Mutations at the interface between a nanobody and a YceI-like protein

The starting design is a 125-residue nanobody (VHH) that sits against the β-strands and C-terminal tail of its target, a lipid/polyisoprenoid-binding YceI-like domain-containing protein from Bacteroidota. All structures and outcomes here are computed predictions, and binding has not been measured.

Target sequence: MKKLTLLLIISLTFFQYGNAQRYLTKNGQISFFSDGPLEKIEAQNNQVNSVLDVKSGDFVYKVLMKSFLFEKALMQEHFNENYVESDQFPNATFVGKITNPEAIDFTKPGTYDAIVEGKLTIHGVTKPVKEQGTFQVSTEAIVGKSVFKIKLADYHISIPGAVTGKIAEEIEIRVDVRLDPLKF

Starting nanobody: QVQLQESGGGLVQAGGSLRLSCTTSGFTSDDTVDSWFRQAPGEEREFVGAIFNIIDVTDYADSVEGRFTISRDNAKNTFYLQMNSLKTEDTAVYYCARVQDIFLADFFHLVPDVWGQGTQVTVSS

The two are predicted to dock like this:
């Protein structure tokens, strides 16, 4: 049966040619924080998917909402069921591009300021964004970091504490992802 | 379950052009990598190029870069290989292939899960 033998040869060839210019993770870190006058809300997601192409400067973050962990289980239930409606909108995504590529040399270790533009989708609502962050380049990996804010109302998210002024209407988002080379 | 089918192969003179199509059944996840490979008689199958659908970026083998272009038509569940400035060494059976989820594969090794049956491209001098 020639088909089995052919399959083995093909897999080796594919890995040899495709992997030098892209970096990926499936365990990136994104957290958000709300420091309202009466209530503070924090959540951490350690299973964020991300891909970066260093040639084009294109990148994606793909975030499973149910992977956000809260200290309080009841808050986590409300987040998923009532606020972001995770069954209906399971993912948040950012599809973006580095817009200052001349300032970043991905072949040389160092920390570089980055300007990124793209579209952020949360709760099924897509908004254009322009944000700043950094890329820390090493011989083994690229670490991307950013801190920015969003307004809950912009994404049609209504939280009773936000309506009553108990929690902040803006949410701070912190991105910290280590991307490893995608080989082949 | 998912099936890939190539079409558009044939005989062409050196310096000519040809466009291959790969039609996919029952798809569409952004997490796929769609690719082209080729195999000449007596040789190992070699990578030609891929499109990383999640970031819409293409990658090509050095031997074809600048001459071949991958594109897609989401409405038709089809991706293409446009081959220009063909050389006799481009003669091979061309296969399309798919990695169904880039995040489920081992980060260090992308291996296609699904393959087409192949289409012959012959470049005459």
């Amino acid at each position: 049966m020639k088909k089995l033998t052919l399959l083995l040869i093909i897999s080796l060839t594919f890995f040899q040619y495709g992997n030098a210019q892209r970096y990926l993770t499936k365990n990136g870190q994104i957290s958000f924080f709300s420091d309202g006058p009466l209530e503070k809300i924090e959540a951490q997601n350690n299973q964020v998917n991300s891909v970066l192409d260093v040639k084009s400067g294109d990148f994606v973050y793909k975030v499973l909402m149910k992977s956000f962990l809260f200290e309080k289980a009841l808050m986590q239930e409300h987040f998923n069921e009532n606020y972001v409606e995770s069954d209906q909108f399971p993912n948040a995504t950012f599809v973006g591009k580095i817009t200052n590529p001349e300032a970043i040399d991905f072949t040389k270790p160092g920390t570089y300021d980055a300007i990124v533009e793209g579209k952020l989708t949360i709760h099924g609502v897509t908004k254009p964004v322009k944000e700043q962050g950094t890329f820390q380049v090493s011989t083994e990996a690229i670490v991307g970091k950013s801190v920015f804010k969003i307004k809950l109302a912009d994404y049609h998210i209504s939280i009773p504490g936000a309506v009553t002024g108990k929690i902040a209407e803006e949410i701070e988002i912190r991105v910290d992802v280590r991307l490893d080379p995608l080989k082949f | 379950q998912v099936q890939l089918q190539e079409s558009g192969g044939g005989l062409v003179q050196a310096g000519g052009s040809l466009r291959l199509s790969c039609t996919t059944s029952g798809f569409t996840s952004d997490d796929t990598v769609d690719s082209w490979f080729r195999q000449a008689p007596g040789e190992e199958r070699e990578f030609v190029g891929a499109i990383f659908n999640i970031i819409d970026v293409t990658d090509y083998a050095d031997s074809v870069e600048g001459r071949f272009t991958i594109s897609r038509d989401n409405a038709k569940n089809t991706f293409y290989l446009q081959m220009n400035s063909l050389k006799t060494e481009d003669t091979a059976v061309y296969y399309c292939a798919r990695v169904q989820d880039i995040f489920l594969a081992d980060f260090f090794h992308l291996v296609p899960d699904v393959w087409g049956q192949g289409t012959q491209v012959t470049v005459s001098s």

Residues are numbered sequentially along each chain, without an antibody scheme, and all mutations are in the binder. In CDR1, Asp31 forms a salt bridge with target Lys62. CDR2 lays Ile54 and Ile55 against target Val51 and Val60, while its Asp59 pairs with target Arg22. In CDR3, Ile102 and Phe103 cover target Leu24, and Leu110 rests on Leu182 and Phe184 of the target's tail. Each round is compared with the parent, the best design up to that point.

Round 1. F108Y adds a hydroxyl to a CDR3 ring that lies against target Lys183. The mutation is predicted to strengthen binding and is carried forward. The pose shifts: Tyr108 only grazes that lysine, binder Val33 and Ala50 meet target Phe184, and binder Phe52 leaves target Leu182. The gain may come from better enclosure of the target's terminal phenylalanine.

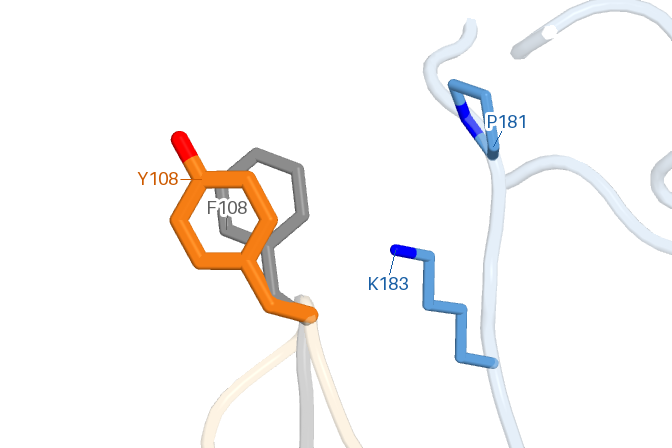
F108Y near target Pro181 and Lys183, with the old side chain in gray, the new one in orange and target residues in blue. Dashes in these pictures mark polar contacts in a single prediction; the text goes by what most predictions agree on, which may be fewer bonds.

Round 2. V57S puts a small polar residue in CDR2, where valine contacts target Asp58. Predicted binding is essentially unchanged, and the parent stays. Ser57 hydrogen-bonds to target Arg22 and Asp53, and binder Thr58 gains a backbone hydrogen bond to the same arginine. The new bonds may only repay the cost of stripping water from these polar groups.

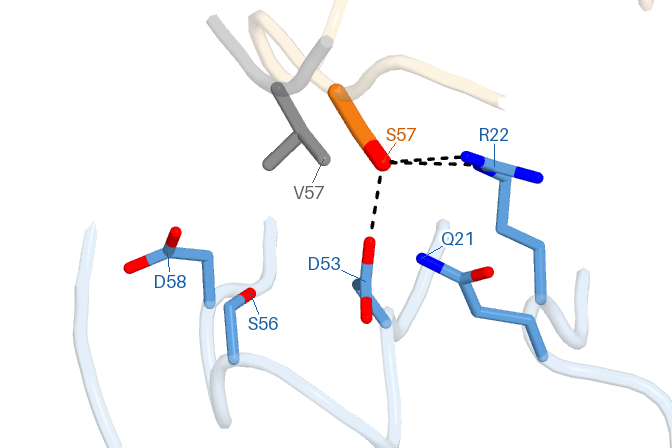
V57S with target Arg22, Asp53 and Asp58.

Round 3. F52L removes a CDR2 aromatic ring that touches target Arg22 and Phe184. The variant comes out behind in the prediction and is dropped. Leu52 keeps both partners, so the contacts offer no clear explanation.

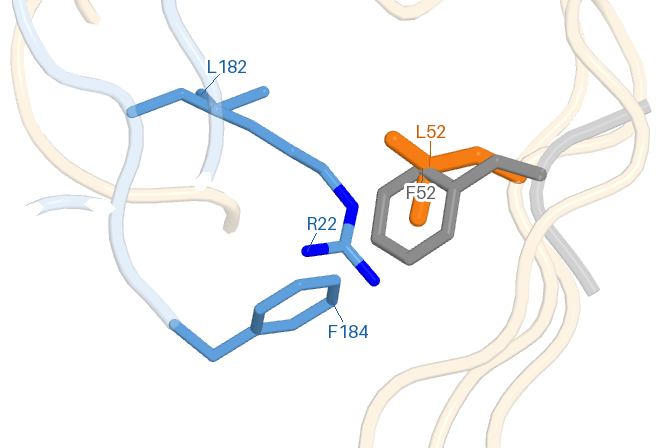
F52L with target Arg22, Leu182 and Phe184.

Round 4. I102D/L110N makes two hydrophobic CDR3 residues polar. Ile102 lies against target Leu24 and Leu182, while Leu110 contacts target Leu182 and Phe184 and shares a main-chain hydrogen bond with target Lys183. Predicted binding is greatly reduced, and the pair is rejected. The variant cannot be placed reliably on the target. Burying polar groups against these nonpolar side chains is probably costly, though neither mutation can be singled out.

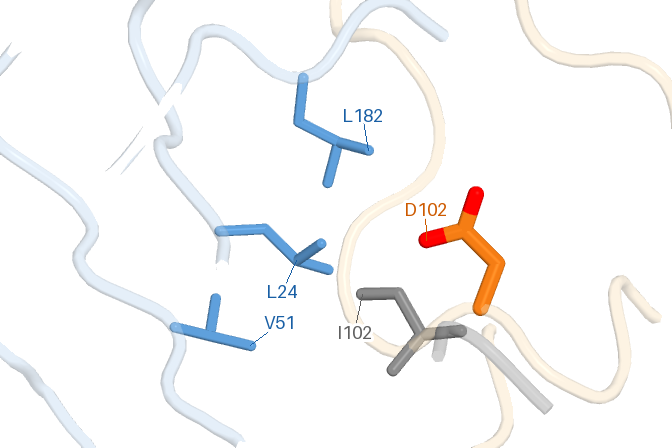
I102D laid onto the parent's pose, with target Leu24, Val51 and Leu182.

Round 5. F52Q/L110M alters two neighbors of target Phe184: binder Phe52, which also touches target Arg22, and binder Leu110, which also touches target Leu182. This variant is predicted to bind far worse and is discarded. Its pose is too uncertain to assign contacts. A polar amide and a flexible methionine together may cradle the target's tail poorly.

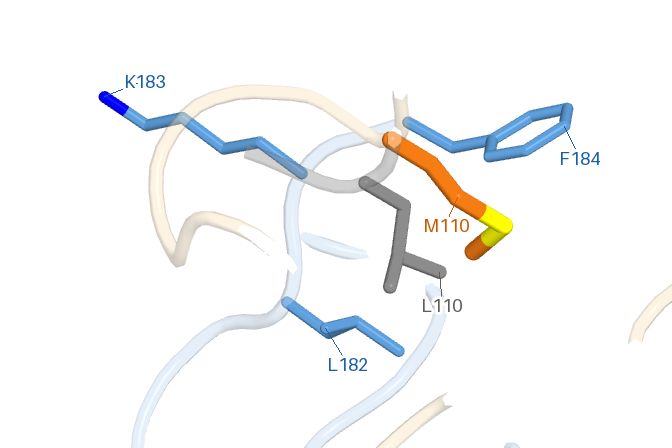
L110M laid onto the parent's pose, with target Leu182, Lys183 and Phe184.

Round 6. D59G/L110I removes the CDR2 carboxylate paired with target Arg22 and moves the branch point of the side chain on target Leu182 and Phe184. The pair is inferior by the score and is not kept. Gly59 hardly reaches the arginine, Ile110 retains the leucine's contacts, and binder Ile55 loses target Val51. The lost salt bridge, a looser backbone or the altered shape at position 110 could each contribute.

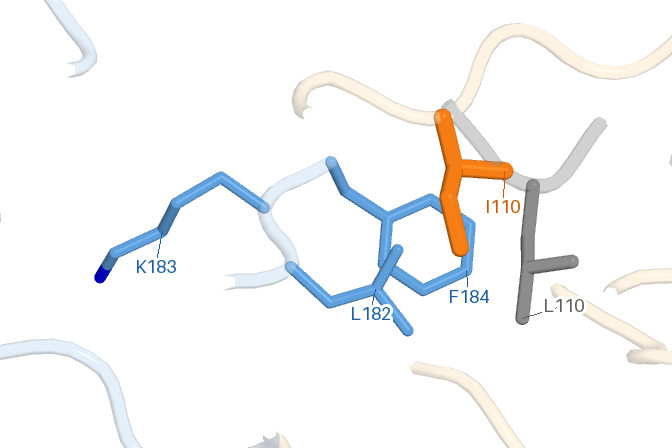
L110I with target Leu182, Lys183 and Phe184.

Round 7. H109D places a negative charge in CDR3, where histidine leans on target Lys183. The variant is about level with the parent in the prediction and does not replace it. Asp109 still touches the lysine but forms no salt bridge, which may be why the complementary charge adds nothing evident.

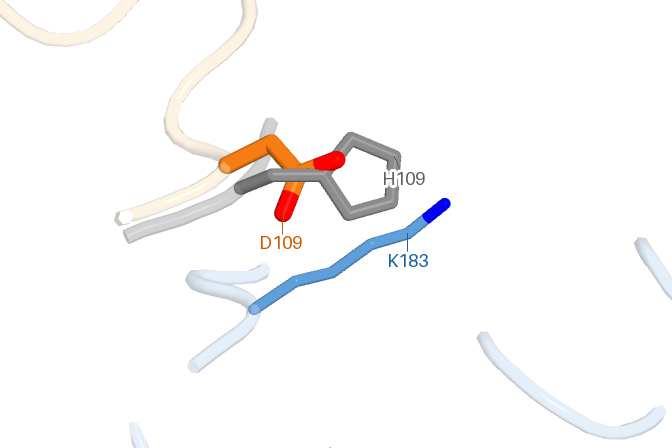
H109D beside target Lys183.

Round 8. L110M, now alone, replaces the leucine seated on target Leu182 and Phe184. It is predicted to weaken binding sharply, so leucine stays. Met110 keeps both contacts and the main-chain bond to target Lys183, but binder Val33 and Ala50 lose target Phe184, and binder Ile102 loses target Leu182. The longer, unbranched side chain seems to disturb the surrounding hydrophobic cluster.

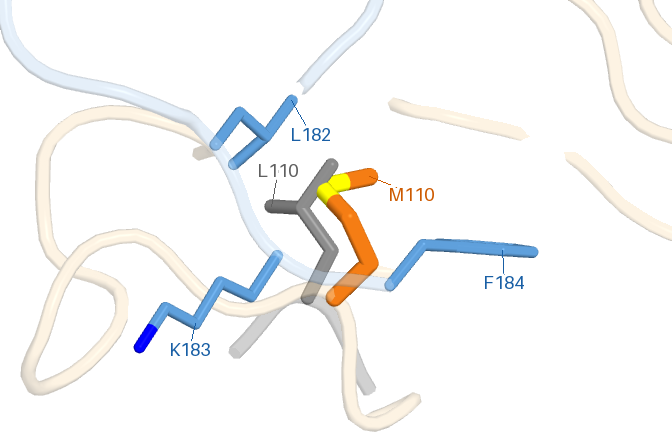
L110M with target Leu182, Lys183 and Phe184.

Round 9. Y108R exchanges the tyrosine that grazes target Lys183 for a long, positively charged residue. Predicted binding is reduced, and tyrosine is retained. Arg108 only brushes target Glu140, Asp180, Pro181 and Lys183, while binder Ile55 loses target Phe59. With no salt bridge to either acid, arginine apparently offers little in return for the ring.

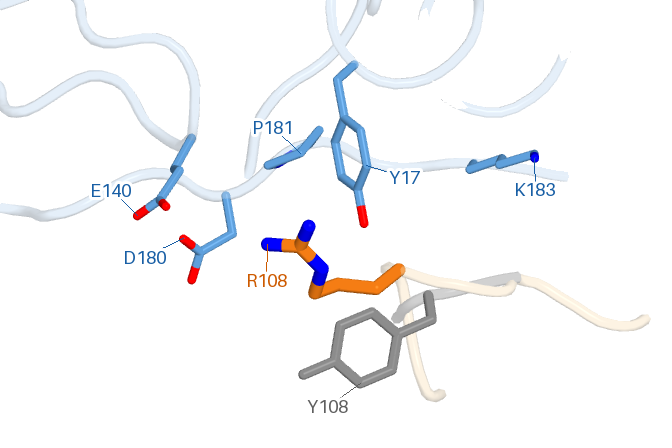
Y108R with target Glu140, Asp180, Pro181 and Lys183.

Round 10. D59S substitutes a neutral hydroxyl for the carboxylate that pairs with target Arg22. The score is about the same, leaving the parent in place. Ser59 hydrogen-bonds to the arginine, which suggests that a neutral polar partner can stand in for the salt bridge.

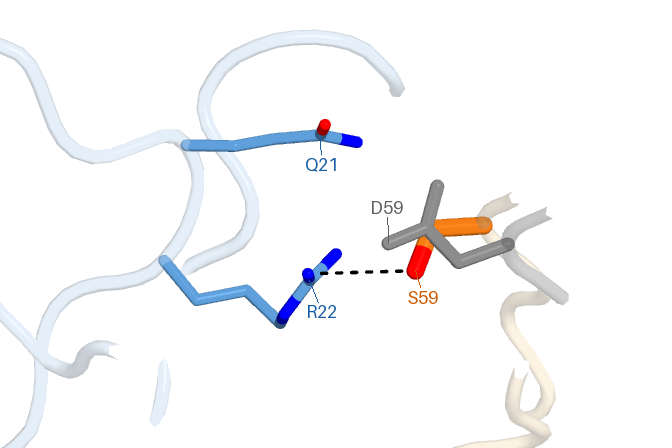
D59S with target Gln21 and Arg22.

Round 11. F107S removes a CDR3 ring that makes only glancing contact with target Pro181. The variant comes out ahead in the prediction and becomes the parent. Ser107 has no stable target contact, but binder Val99 reaches target Phe184 and binder Ala105 gains a backbone hydrogen bond to target Lys26. Binder Ile102 and Phe103 lose target Leu182 and Val51, respectively. Shedding a bulky, little-used ring may let the loop settle more favorably.

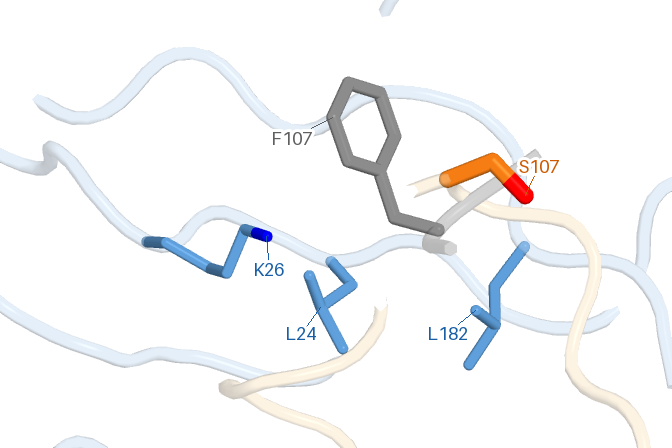
F107S with target Leu24, Lys26 and Leu182.

Round 12. F52L/V57S combines two CDR2 mutations, at a phenylalanine touching target Arg22 and Phe184 and a valine touching target Asp53 and Asp58. Predicted binding is improved, and both are carried forward. Leu52 contacts only target Phe184, Ser57 hydrogen-bonds to target Arg22 and Asp53, and binder Thr58 adds a backbone bond to that arginine. Neither mutation helps alone in the earlier parent. The smaller leucine may free the arginine to engage its polar partners better, although the intervening F107S could also matter.

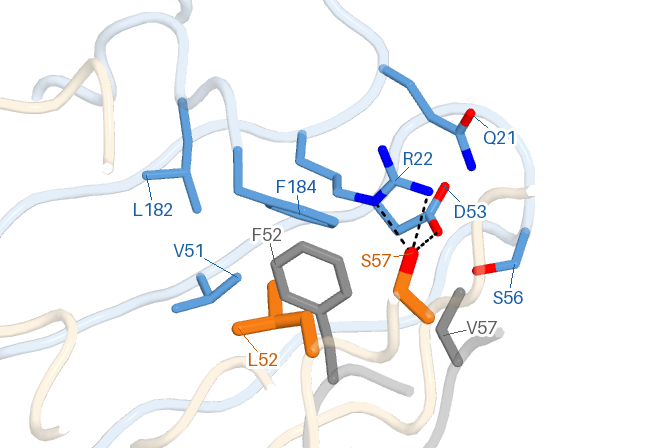
F52L/V57S with target Arg22, Asp53, Leu182 and Phe184.

Round 13. F103Y/Y108K changes two CDR3 aromatics. Phe103 lies on target Leu24, Asn49 and Val51. In this parent, Tyr108 is nestled against target Leu24, Lys26, Asp180 and Pro181, with a hydrogen bond to the backbone of target Lys26 and a main-chain bond to target Lys183. The variant is predicted to bind worse and is set aside. Tyr103 trades target Val51 for Lys26 and Ser50, while Lys108 merely skims target Lys183. Loss of the Tyr108 contacts is a plausible cause, but the two effects are not separated.

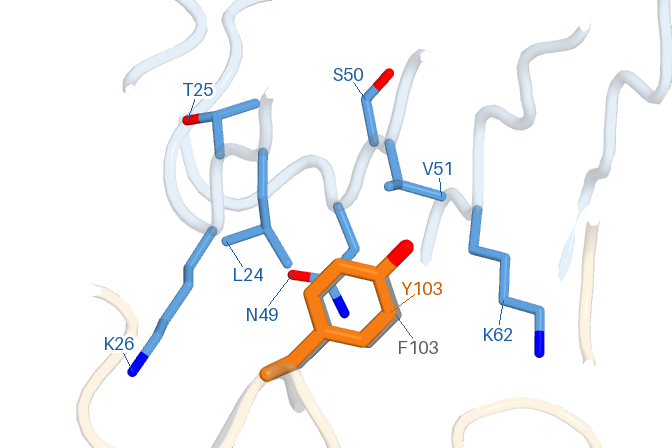
F103Y with target Leu24, Lys26, Asn49, Ser50 and Val51.

Round 14. F103N puts a small amide in place of the ring covering target Leu24, Asn49 and Val51. The design falls far behind in the prediction and is rejected. Asn103 touches only target Lys26, and binder Ile55 loses target Asp53 and Phe59. A large nonpolar surface appears necessary to anchor CDR3 on these strands.

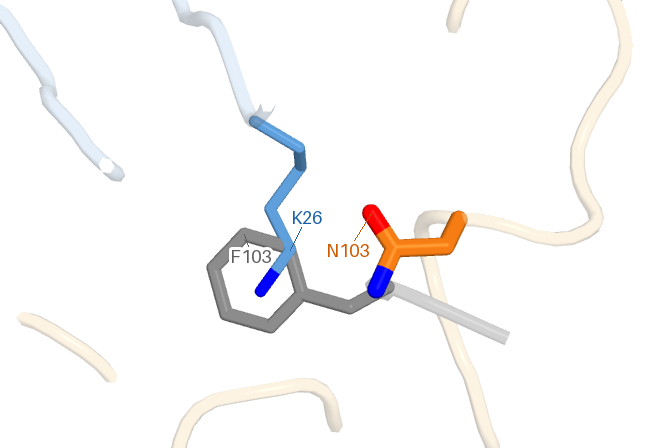
F103N near target Lys26, with the parent laid onto the new pose.

Round 15. Y108G deletes the side chain lodged among target Leu24, Lys26, Asp180 and Pro181. The mutation is predicted to weaken binding and is not adopted. Gly108 preserves only the main-chain bond to target Lys183, and binder Leu52 loses target Phe184. The tyrosine side chain thus seems to contribute beyond the backbone pairing.

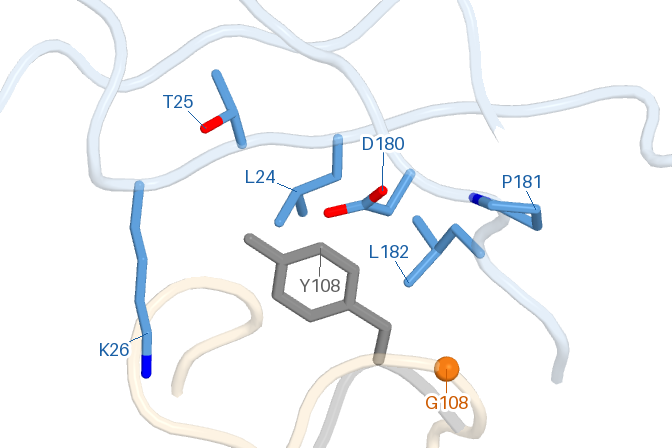
Y108G with target Leu24, Lys26, Asp180 and Pro181.

Round 16. V33T/Y108D brings a hydroxyl to the CDR1 contact with target Phe184 and an acid to the tyrosine's site beside target Lys26 and Asp180. By the score the variant is inferior, and the parent stands. Thr33 keeps the valine's contact, whereas Asp108 holds only the main-chain bond to target Lys183. The missing ring is a likely cause, though a cost from threonine cannot be excluded.

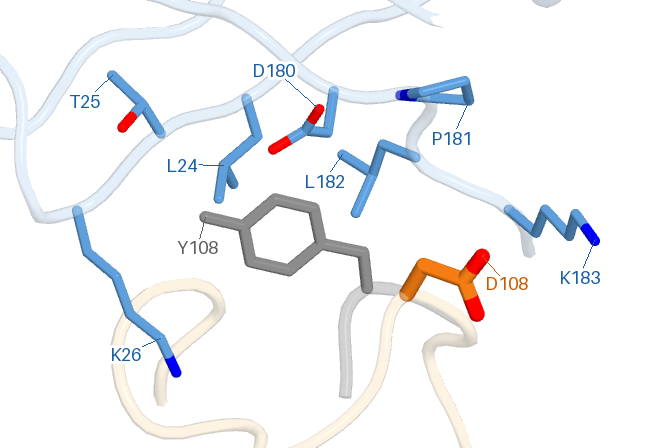
Y108D with target Leu24, Lys26, Asp180 and Lys183.

Round 17. L52S/H109R replaces the leucine on target Phe184 and the histidine on target Lys183. Predicted binding is much reduced, and neither mutation is kept. Ser52 leaves the phenylalanine and scarcely meets target Arg22, Arg109 only grazes target Lys183 and Phe184, and binder Ile54 loses target Val51 and Lys62. Lost hydrophobic cover and a positive charge beside the lysine may both contribute.

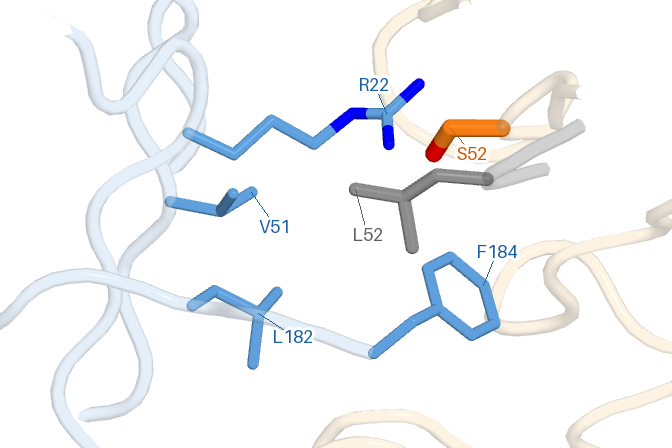
L52S with target Arg22, Val51, Leu182 and Phe184.

Round 18. S57A/Y108F removes the hydroxyls from the serine bonded to target Arg22 and Asp53 and the tyrosine bonded to the backbone of target Lys26. The pair is predicted to bind far worse and is discarded. Ala57 makes only faint contact with the serine's partners. Phe108 remains well packed but lacks the bond to target Lys26, and binder Val33 and Leu52 lose target Phe184. The missing hydrogen bonds probably help set the pose, although their separate shares are unknown.

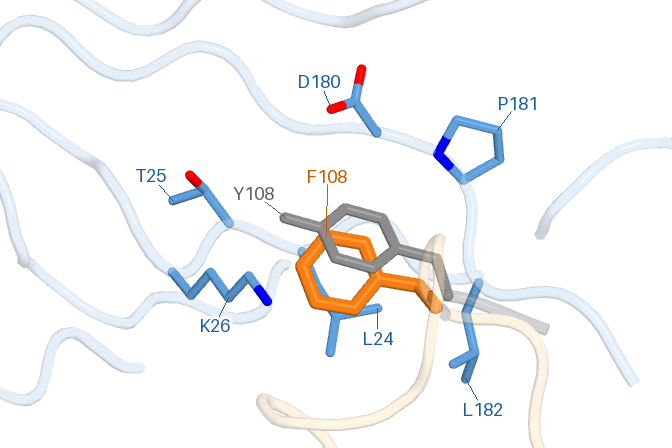
Y108F with target Leu24, Thr25, Lys26, Asp180 and Leu182.

The best design overall is that of round 12, which carries F52L/V57S/F107S/F108Y. It is predicted to bind far better than the start, and its interface is modelled with confidence.

Final nanobody: QVQLQESGGGLVQAGGSLRLSCTTSGFTSDDTVDSWFRQAPGEEREFVGAILNIIDSTDYADSVEGRFTISRDNAKNTFYLQMNSLKTEDTAVYYCARVQDIFLADSYHLVPDVWGQGTQVTVSS

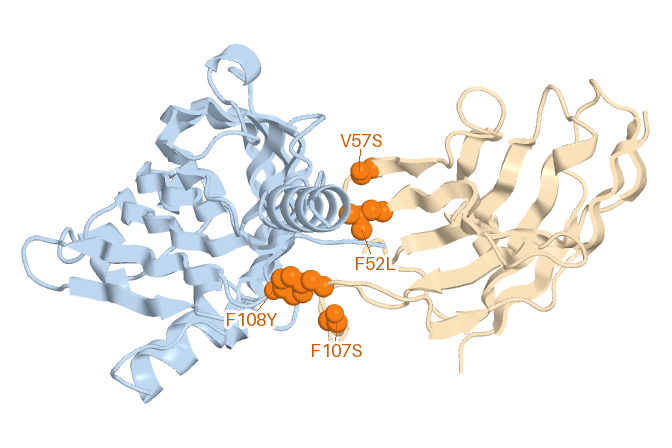
The final complex, with the target in pale blue, the binder in pale orange and side chains that differ from the start as orange spheres.

The predictions favor a binder that covers two hydrophobic areas of this target. On the strands, binder Ile54 and Ile55 lie over target Val51 and Val60, and binder Ile102 and Phe103 lie over target Leu24, with a large ring preferred at position 103. At the tail, binder Val33, Ala50, Leu52 and Leu110 surround target Phe184. Shape matters here: leucine is the best residue tried at position 110, while at position 52 it is favored only in the design that also has Ser57 and Ser107.

Around these areas, the predictions favor well-placed polar groups. Binder Ser57 bridges target Arg22 and Asp53, aspartate or serine at binder position 59 engages the same arginine, and binder Tyr108 combines ring packing with a bond to the target backbone. Binder Asp31 pairs with target Lys62 but, like Ala50, Ile54 and Ile55, is untested by mutation. Serine is preferred to phenylalanine at binder position 107, and position 109 tolerates aspartate. The changes to avoid are methionine at 110, a small polar residue at 103, and glycine or a charged residue at 108. On the evidence of paired mutations only, polar residues at 52, 102 and 110 are also disfavored, as is removing the hydroxyls at 57 and 108 together.